Interviewer: What surface does this minibinder cover?

Designer: It covers a patch of helices, strands and loops on a YokE-like PH domain-containing protein from Bacilli, where aromatic rings and prolines lie among polar groups. The structures and outcomes here are computed predictions, so experiments might show something different.

Interviewer: The target sequence is: MNKINVEITVIGEYSTFDGLVSEAEKLPKTSRNHYMKVLDLIKKEAKNEKFYYLSTGAFKGTTFGYLFFTDTKVILIEVKPPFGKLKTHVYEYKNYDEVDYDMTNALGITNNMIYFNKSGLFGSKKDRVTHISSPNFMEIYEFVKMYIK

The starting binder, 74 residues long, is: SQSLADFTEAEQAKIKAEAEKFYPDFKKEYKANGGDIEAALTIMYDKIMATGKYSEAEAERMLVDLERMLEEEQ

Computed backbone of the complex, before any changes:
């Protein structure tokens, strides 16, 4: 039941911004205020786009964040835990020509990663999101892969 | 409910059980900080992470559970 209440559980499922706000409003006050700031940044970036997946993850392997997957981009809201400054990172699928993944589990710590690559003669671009917490990680990877080449 | 992280119901229950172990310390920090919930939760985050047992996502969810327990008690 709790997976259904998150509104994003499988490839092809949708979540609306209003649905995310409704789930955030169920949080206790401190967490709710923090997540409402995250959602404000997401609304600014996504506008009216649908969200297919959400997860936690990290920027460059070290900084906690919230991941939102649309059909055009991945939005990462980087957070200095637990209630620190927010930064928006956007990975538009059209900017890359290759996507790859890695799954590791060391000492009980899972590190699922997606790599976004753009080939160039000497200026290749490599971006990544790491520590993707979703149990639907492979479905998320396949979803992103549909939109990159 | 959970934060925006996609934890299963079983994972949420396990995380809540772990959070309960920290609740006495959280109440102590809450009182020590004059009822400043955010300050107390920030201290608890550092303590939870210092154990080396929890991911950042798990620790963040544990803070939600701790705050909820306090709200229900009041």

What happens with the binder mutations Ile37Lys + Glu71Gln?

Designer: Ile37, in helix 2, grazes target Thr30. Glu71, in helix 3, rests on target Pro28 and hydrogen-bonds to the backbone of target Lys29. Predicted affinity falls sharply. No reliable binding arrangement emerges, so I can't assign the loss to either mutation, and the starting design stays.

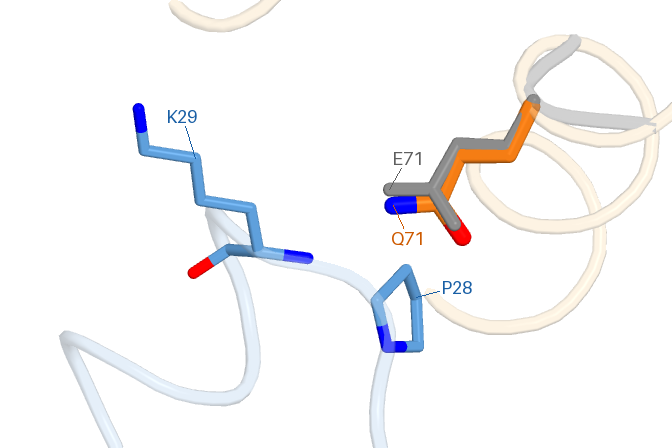
Glu71Gln is overlaid on the earlier pose near target Pro28 and Lys29, with the old side chain gray, the new one orange and target residues blue. Dashes in these pictures mark polar contacts in a single prediction; the text follows the consensus of the predictions, so the two can differ.

Interviewer: What about Glu67Phe?

Designer: Glu67, in helix 3, lies against target Pro28 and Thr30 and hydrogen-bonds to both the backbone and side chains of target Thr30 and Ser31. The predicted loss is large, and the binder's placement becomes uncertain. A phenyl ring cannot accept those hydrogen bonds, which probably anchor the helix.

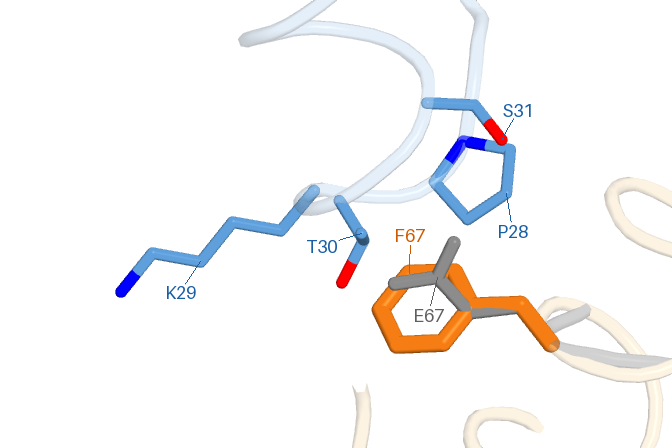
Glu67Phe is overlaid on the earlier pose beside target Pro28, Thr30 and Ser31.

Interviewer: How does Ala5Tyr + Phe7Asn fare?

Designer: Both sit in the binder's opening loop, where neither old residue holds a steady target contact. Predicted affinity rises greatly, making this the best design so far. The binder shifts: Tyr5 meets target Tyr66, binder Leu4 reaches target Glu23 and Ala24, and binder Asp6 reaches target Leu54. Asn7 has no lasting contact. Aromatic packing may help seat the loop, though this candidate doesn't separate the two mutations.

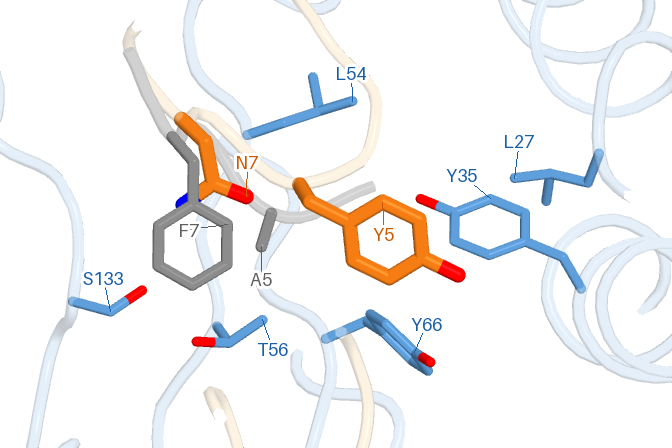
Ala5Tyr + Phe7Asn is shown with target Tyr35, Leu54 and Tyr66.

Interviewer: With both carried forward, what does Tyr5Thr do?

Designer: It removes the ring lying against target Tyr66, and the result is a predicted loss. Thr5 finds no steady partner, the binder shifts, and its Leu4 leaves target Glu23, Ala24 and Leu27. Tyrosine seems to help position its neighbor as well, and it stays.

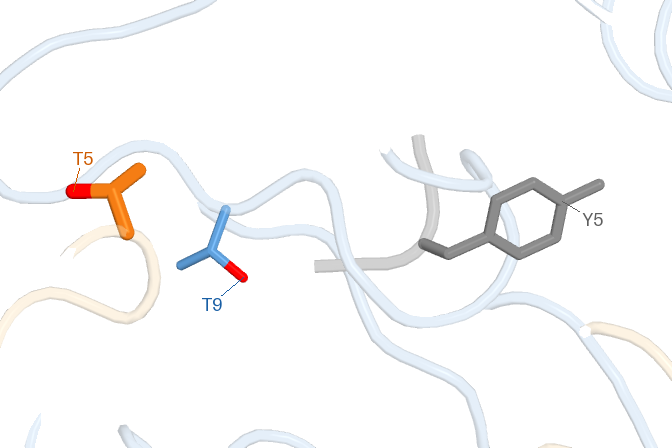
Tyr5Thr is shown near target Thr9, with the old binder overlaid on the new pose.

Interviewer: And Ser3Asp + Asp6Glu + Glu71His?

Designer: In the loop, Ser3 brushes target Leu54, while Asp6 touches that leucine and hydrogen-bonds to target Ser134. Glu71 holds target Pro28 and the Lys29 backbone. Predicted affinity falls steeply, leaving no dependable structure to explain why. Both candidates that replace Glu71 fare badly, but each carries other mutations.

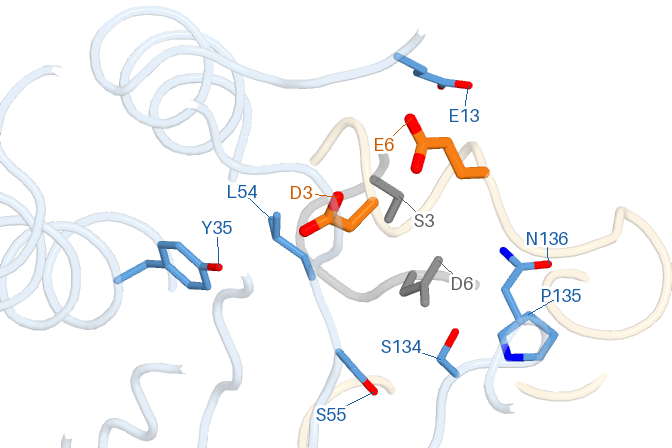
Ser3Asp + Asp6Glu is overlaid on the earlier pose near target Leu54, Ser134 and Pro135.

Interviewer: What about Leu4Phe + Asp6Glu?

Designer: Leu4 nestles among target Glu23, Ala24, Leu27 and Tyr35, and Asp6 contacts target Leu54 and Ser134. This pair brings a predicted loss. Phe4 retains only target Tyr35, Glu6 holds nothing steadily, and binder Tyr5 loses target Tyr66. One or both larger side chains may keep the loop from settling.

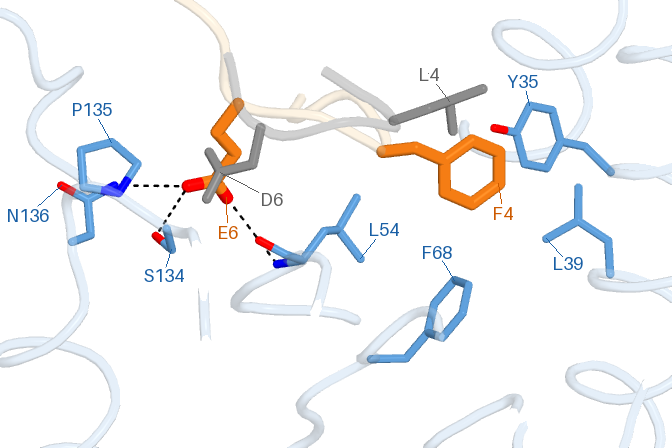
Leu4Phe + Asp6Glu appears with target Tyr35, Leu54 and Ser134.

Interviewer: What does Glu38Met change?

Designer: Glu38, in helix 2, leans on target Thr30 and Phe83. Predicted affinity falls. Methionine keeps only Thr30 of that pair. Elsewhere, some contacts form, but binder Thr42 loses target Pro82 and binder Glu67 loses a hydrogen bond to target Ser31. That rearrangement may outweigh any benefit of a greasier side chain.

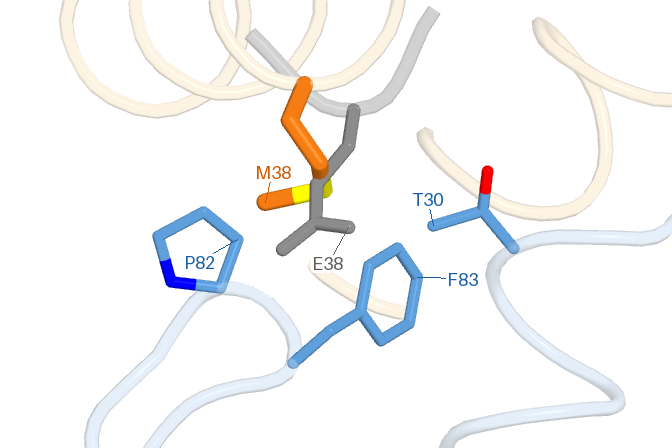
Glu38Met is shown beside target Thr30, Pro82 and Phe83.

Interviewer: And the combination Gln2Met + Glu38Leu + Tyr45Ser?

Designer: Gln2, in the loop, touches target Tyr53 and hydrogen-bonds to the backbone of target Tyr52 and Leu54. On helix 2, Glu38 meets target Thr30 and Phe83, and Tyr45 covers target Pro81 and Pro82. There is a large predicted loss. Met2 moves to target Gly19 and Glu23, Leu38 only skims the surface, and Ser45 keeps just target Pro82. Thinner packing along helix 2 is a plausible cause, but no mutation is isolated.

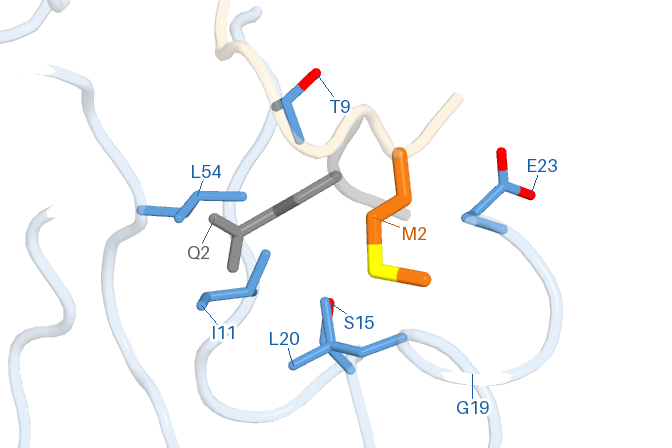
Gln2Met appears with target Gly19, Glu23 and Leu54.

Interviewer: What comes of Asp6Gly?

Designer: It removes the side chain from a residue that touches target Leu54 and hydrogen-bonds to target Ser134. Predicted affinity rises, and this becomes the best design so far. Gly6 itself makes only glancing contacts, but binder Leu4 gains target Leu20 and a hydrogen bond from its own backbone to target Tyr35. Although helix 2 gives up some packing, glycine's small size and flexibility probably let the loop fit more closely.

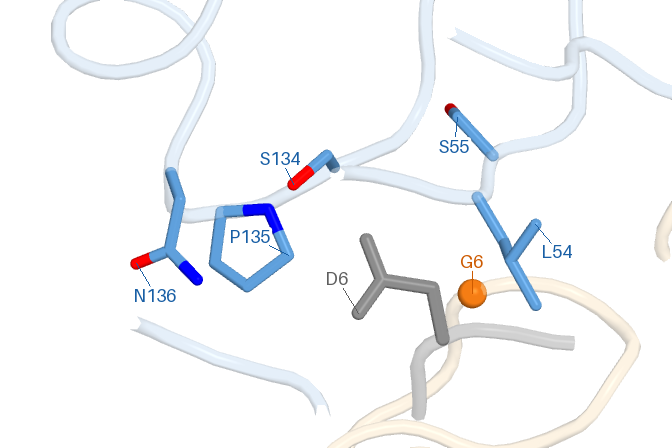
Asp6Gly is shown near target Leu54, Ser55, Ser134 and Pro135.

Interviewer: With Gly6 in place, how does Tyr5Leu do?

Designer: Tyr5 now sits among target Leu27, Tyr35 and Tyr66. Predicted affinity falls a long way. Leucine reaches both target tyrosines but misses Leu27, and helix 3 loses contacts while helix 2 regains some. Hydrophobicity alone seems insufficient here, and the ring's reach and shape probably matter.

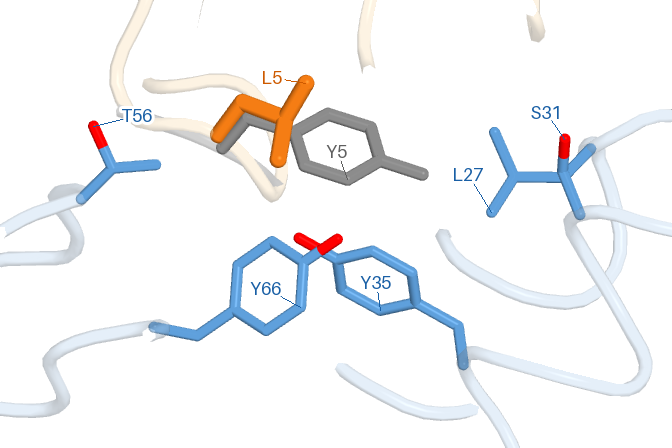
Tyr5Leu appears among target Leu27, Tyr35 and Tyr66.

Interviewer: What about Arg68Ile?

Designer: Arg68, in helix 3, rests against target Pro28. The mutation gives a predicted loss. Isoleucine touches the same proline, so the contacts don't explain the difference.

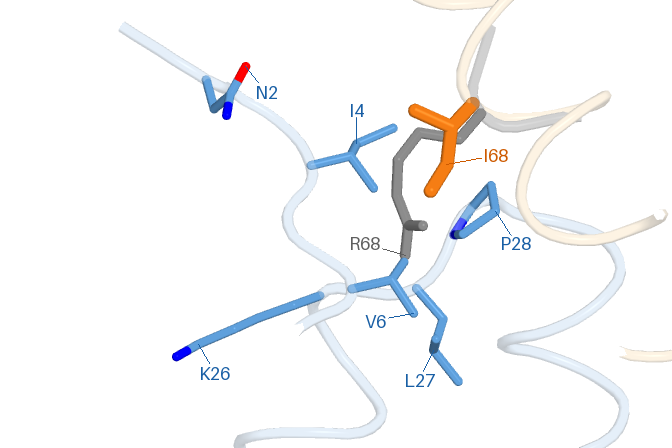
Arg68Ile is shown with target Lys26, Leu27 and Pro28.

Interviewer: And Ser1Asn?

Designer: Ser1, at the binder's tip, has no stable partner. Predicted affinity is essentially unchanged, so serine stays. The Asn1 backbone hydrogen-bonds to target Glu13, but a bond at a presumably mobile chain end may be worth little.

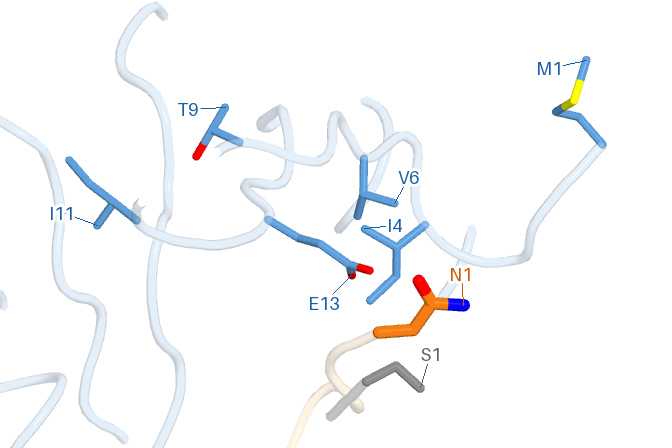
Ser1Asn appears near target Ile11 and Glu13.

Interviewer: How does Leu4Tyr + Leu63Phe + Arg68Glu turn out?

Designer: Leu4 fits among target Leu20, Glu23, Ala24, Leu27 and Tyr35. On helix 3, Leu63 touches target Phe83 and Arg68 touches target Pro28. A large predicted loss follows, with no trustworthy placement of the binder. Crowding by either ring, or the reversed charge, could be responsible.

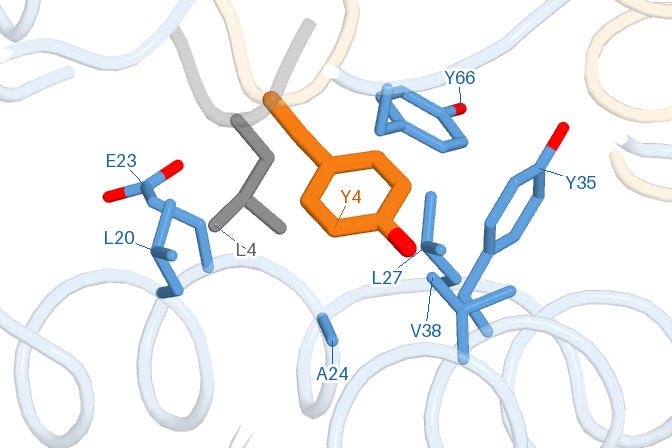
Leu4Tyr is shown among target Leu20, Glu23, Ala24, Leu27 and Tyr35.

Interviewer: What does Glu56Pro do?

Designer: Glu56, early in helix 3, contacts target Phe64 and Pro81. Predicted affinity holds about level, and the mutation isn't carried forward. Proline keeps target Phe64, while other contacts come and go. It is often tolerated near the start of a helix, which may apply here.

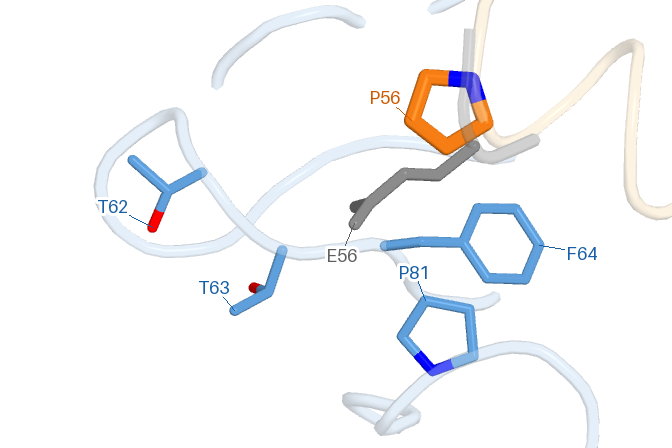
Glu56Pro appears beside target Phe64 and Pro81.

Interviewer: And Glu11Leu + Ala57Asp + Glu60Ala?

Designer: Glu11, in helix 1, lightly touches target Ser133 and Pro135. In helix 3, Ala57 meets target Phe64, while Glu60 spans target Phe64, Pro82 and Phe83 and hydrogen-bonds to the Phe83 backbone. Predicted affinity falls. Leu11 has no steady contact, Asp57 adds a hydrogen bond to target Thr56, and Ala60 keeps only target Phe64. Shortening binder residue 60 may cost more than the new bond supplies, though the effects can't be separated.

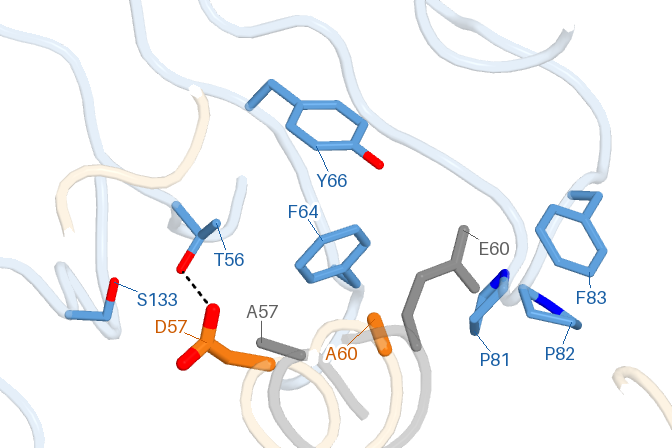
Ala57Asp + Glu60Ala is shown with target Thr56, Phe64, Pro82 and Phe83.

Interviewer: What about Gln2Met + Thr8Ser + Glu60Met?

Designer: Gln2 now touches target Leu54 and hydrogen-bonds to its backbone. Thr8, also in the loop, rests on target Pro135, and Glu60 spans target Phe64, Pro82 and Phe83. This is a predicted gain, and all three mutations join the best design so far. Met2 lies against target Tyr14, Phe51, Tyr52, Tyr53 and Leu54. Ser8 just grazes target Pro135, and Met60 bridges target Phe64 and Pro82. Flexible, nonpolar methionine plausibly suits these ring-rich surfaces. Still, Met2 sits elsewhere in the earlier losing combination, so its fit seems to depend on context, and no single mutation earns the credit.

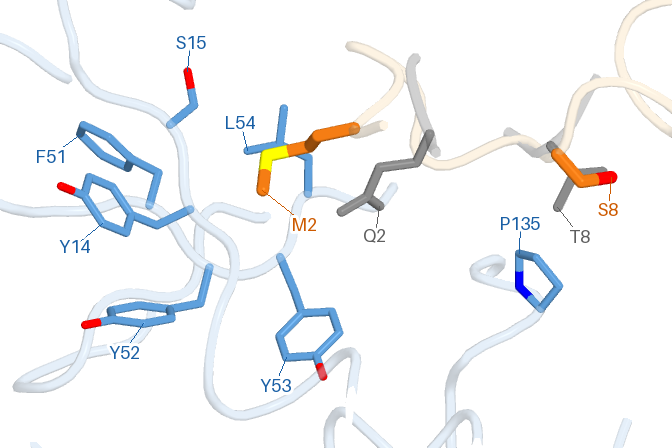
Gln2Met + Thr8Ser appears with target Tyr14, Phe51, Tyr53, Leu54 and Pro135.

Interviewer: How does Tyr5Leu fare in this background?

Designer: Here Tyr5 contacts target Tyr35 and Tyr66. With leucine, predicted affinity falls. Leu5 keeps target Tyr66 but trades Tyr35 for Thr56, and binder Glu11 loses target Pro135. This again suggests that a ring suits the two target tyrosines better.

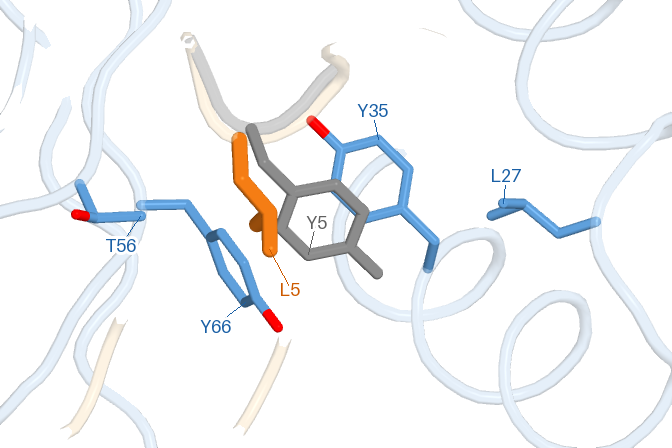
Tyr5Leu is shown with target Tyr35, Thr56 and Tyr66.

Interviewer: And Leu41Ser + Met60Leu + Val64Thr?

Designer: Leu41, in helix 2, presses against target Thr30 and Phe83. In helix 3, Met60 meets target Phe64 and Pro82, and Val64 meets target Pro28. The predicted loss is large. Leu60 adds target Pro81 and Thr64 hydrogen-bonds to target Ser31, but Ser41 loses target Thr30 and binder Leu63 loses target Phe83. Placing two polar groups in a nonpolar contact area may cost more than the additions repay.

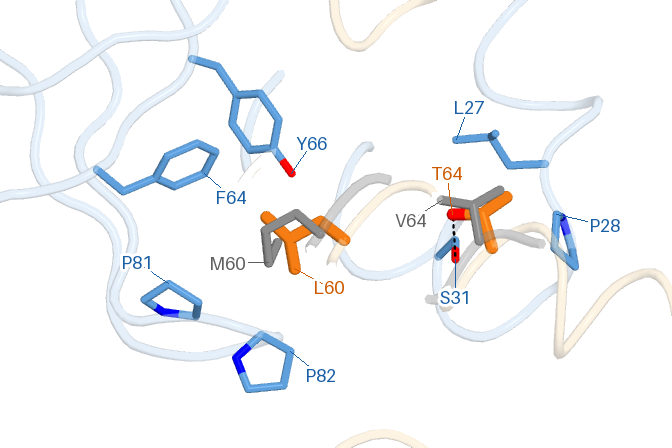
Met60Leu + Val64Thr appears with target Pro28, Ser31, Phe64, Pro81 and Pro82.

Interviewer: Which design ranks highest overall?

Designer: The one carrying Gln2Met + Ala5Tyr + Asp6Gly + Phe7Asn + Thr8Ser + Glu60Met, whose predicted affinity is far above that of the start.

Its sequence is: SMSLYGNSEAEQAKIKAEAEKFYPDFKKEYKANGGDIEAALTIMYDKIMATGKYSEAEAMRMLVDLERMLEEEQ

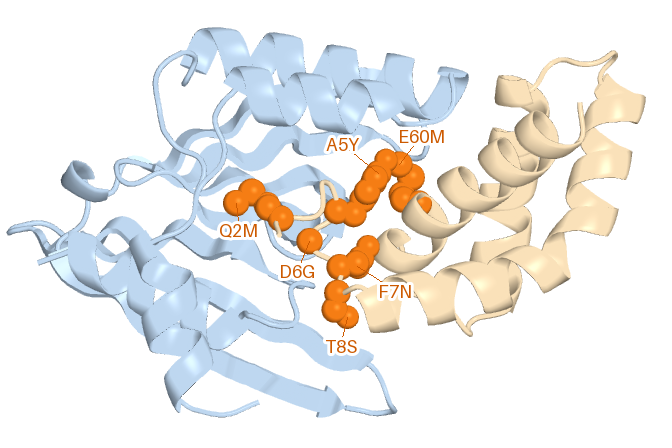
The whole final complex shows the target in pale blue and the binder in pale orange, with side chains that differ from the start as orange spheres.

Interviewer: So what does this target want from a binder?

Designer: The predictions favor a close-fitting opening loop. The clearest evidence supports tyrosine at binder position 5, against target Tyr35 and Tyr66, and glycine at position 6. Leucine at 4 fits beside target Ala24 and Leu27. Methionines at 2 and 60 cover aromatic patches, though their support comes only from a combination.

Along the helices, the favored design keeps nonpolar packing from binder Leu41, Tyr45 and Leu63 around the target's Pro81 to Phe83 loop, and from binder Val64 on target Pro28. Binder Glu67 supplies hydrogen-bond acceptors for target Thr30 and Ser31, as binder Glu71 does for the target Lys29 backbone.

The predictions disfavor threonine or leucine at binder position 5, and the hydrophobic replacements tried for binder Glu38, Glu67 and Arg68. Less certainly, since these come only in combinations, they argue against rings at position 4, glutamate at 6, small polar residues at 41, 45 and 64, and replacing Glu71.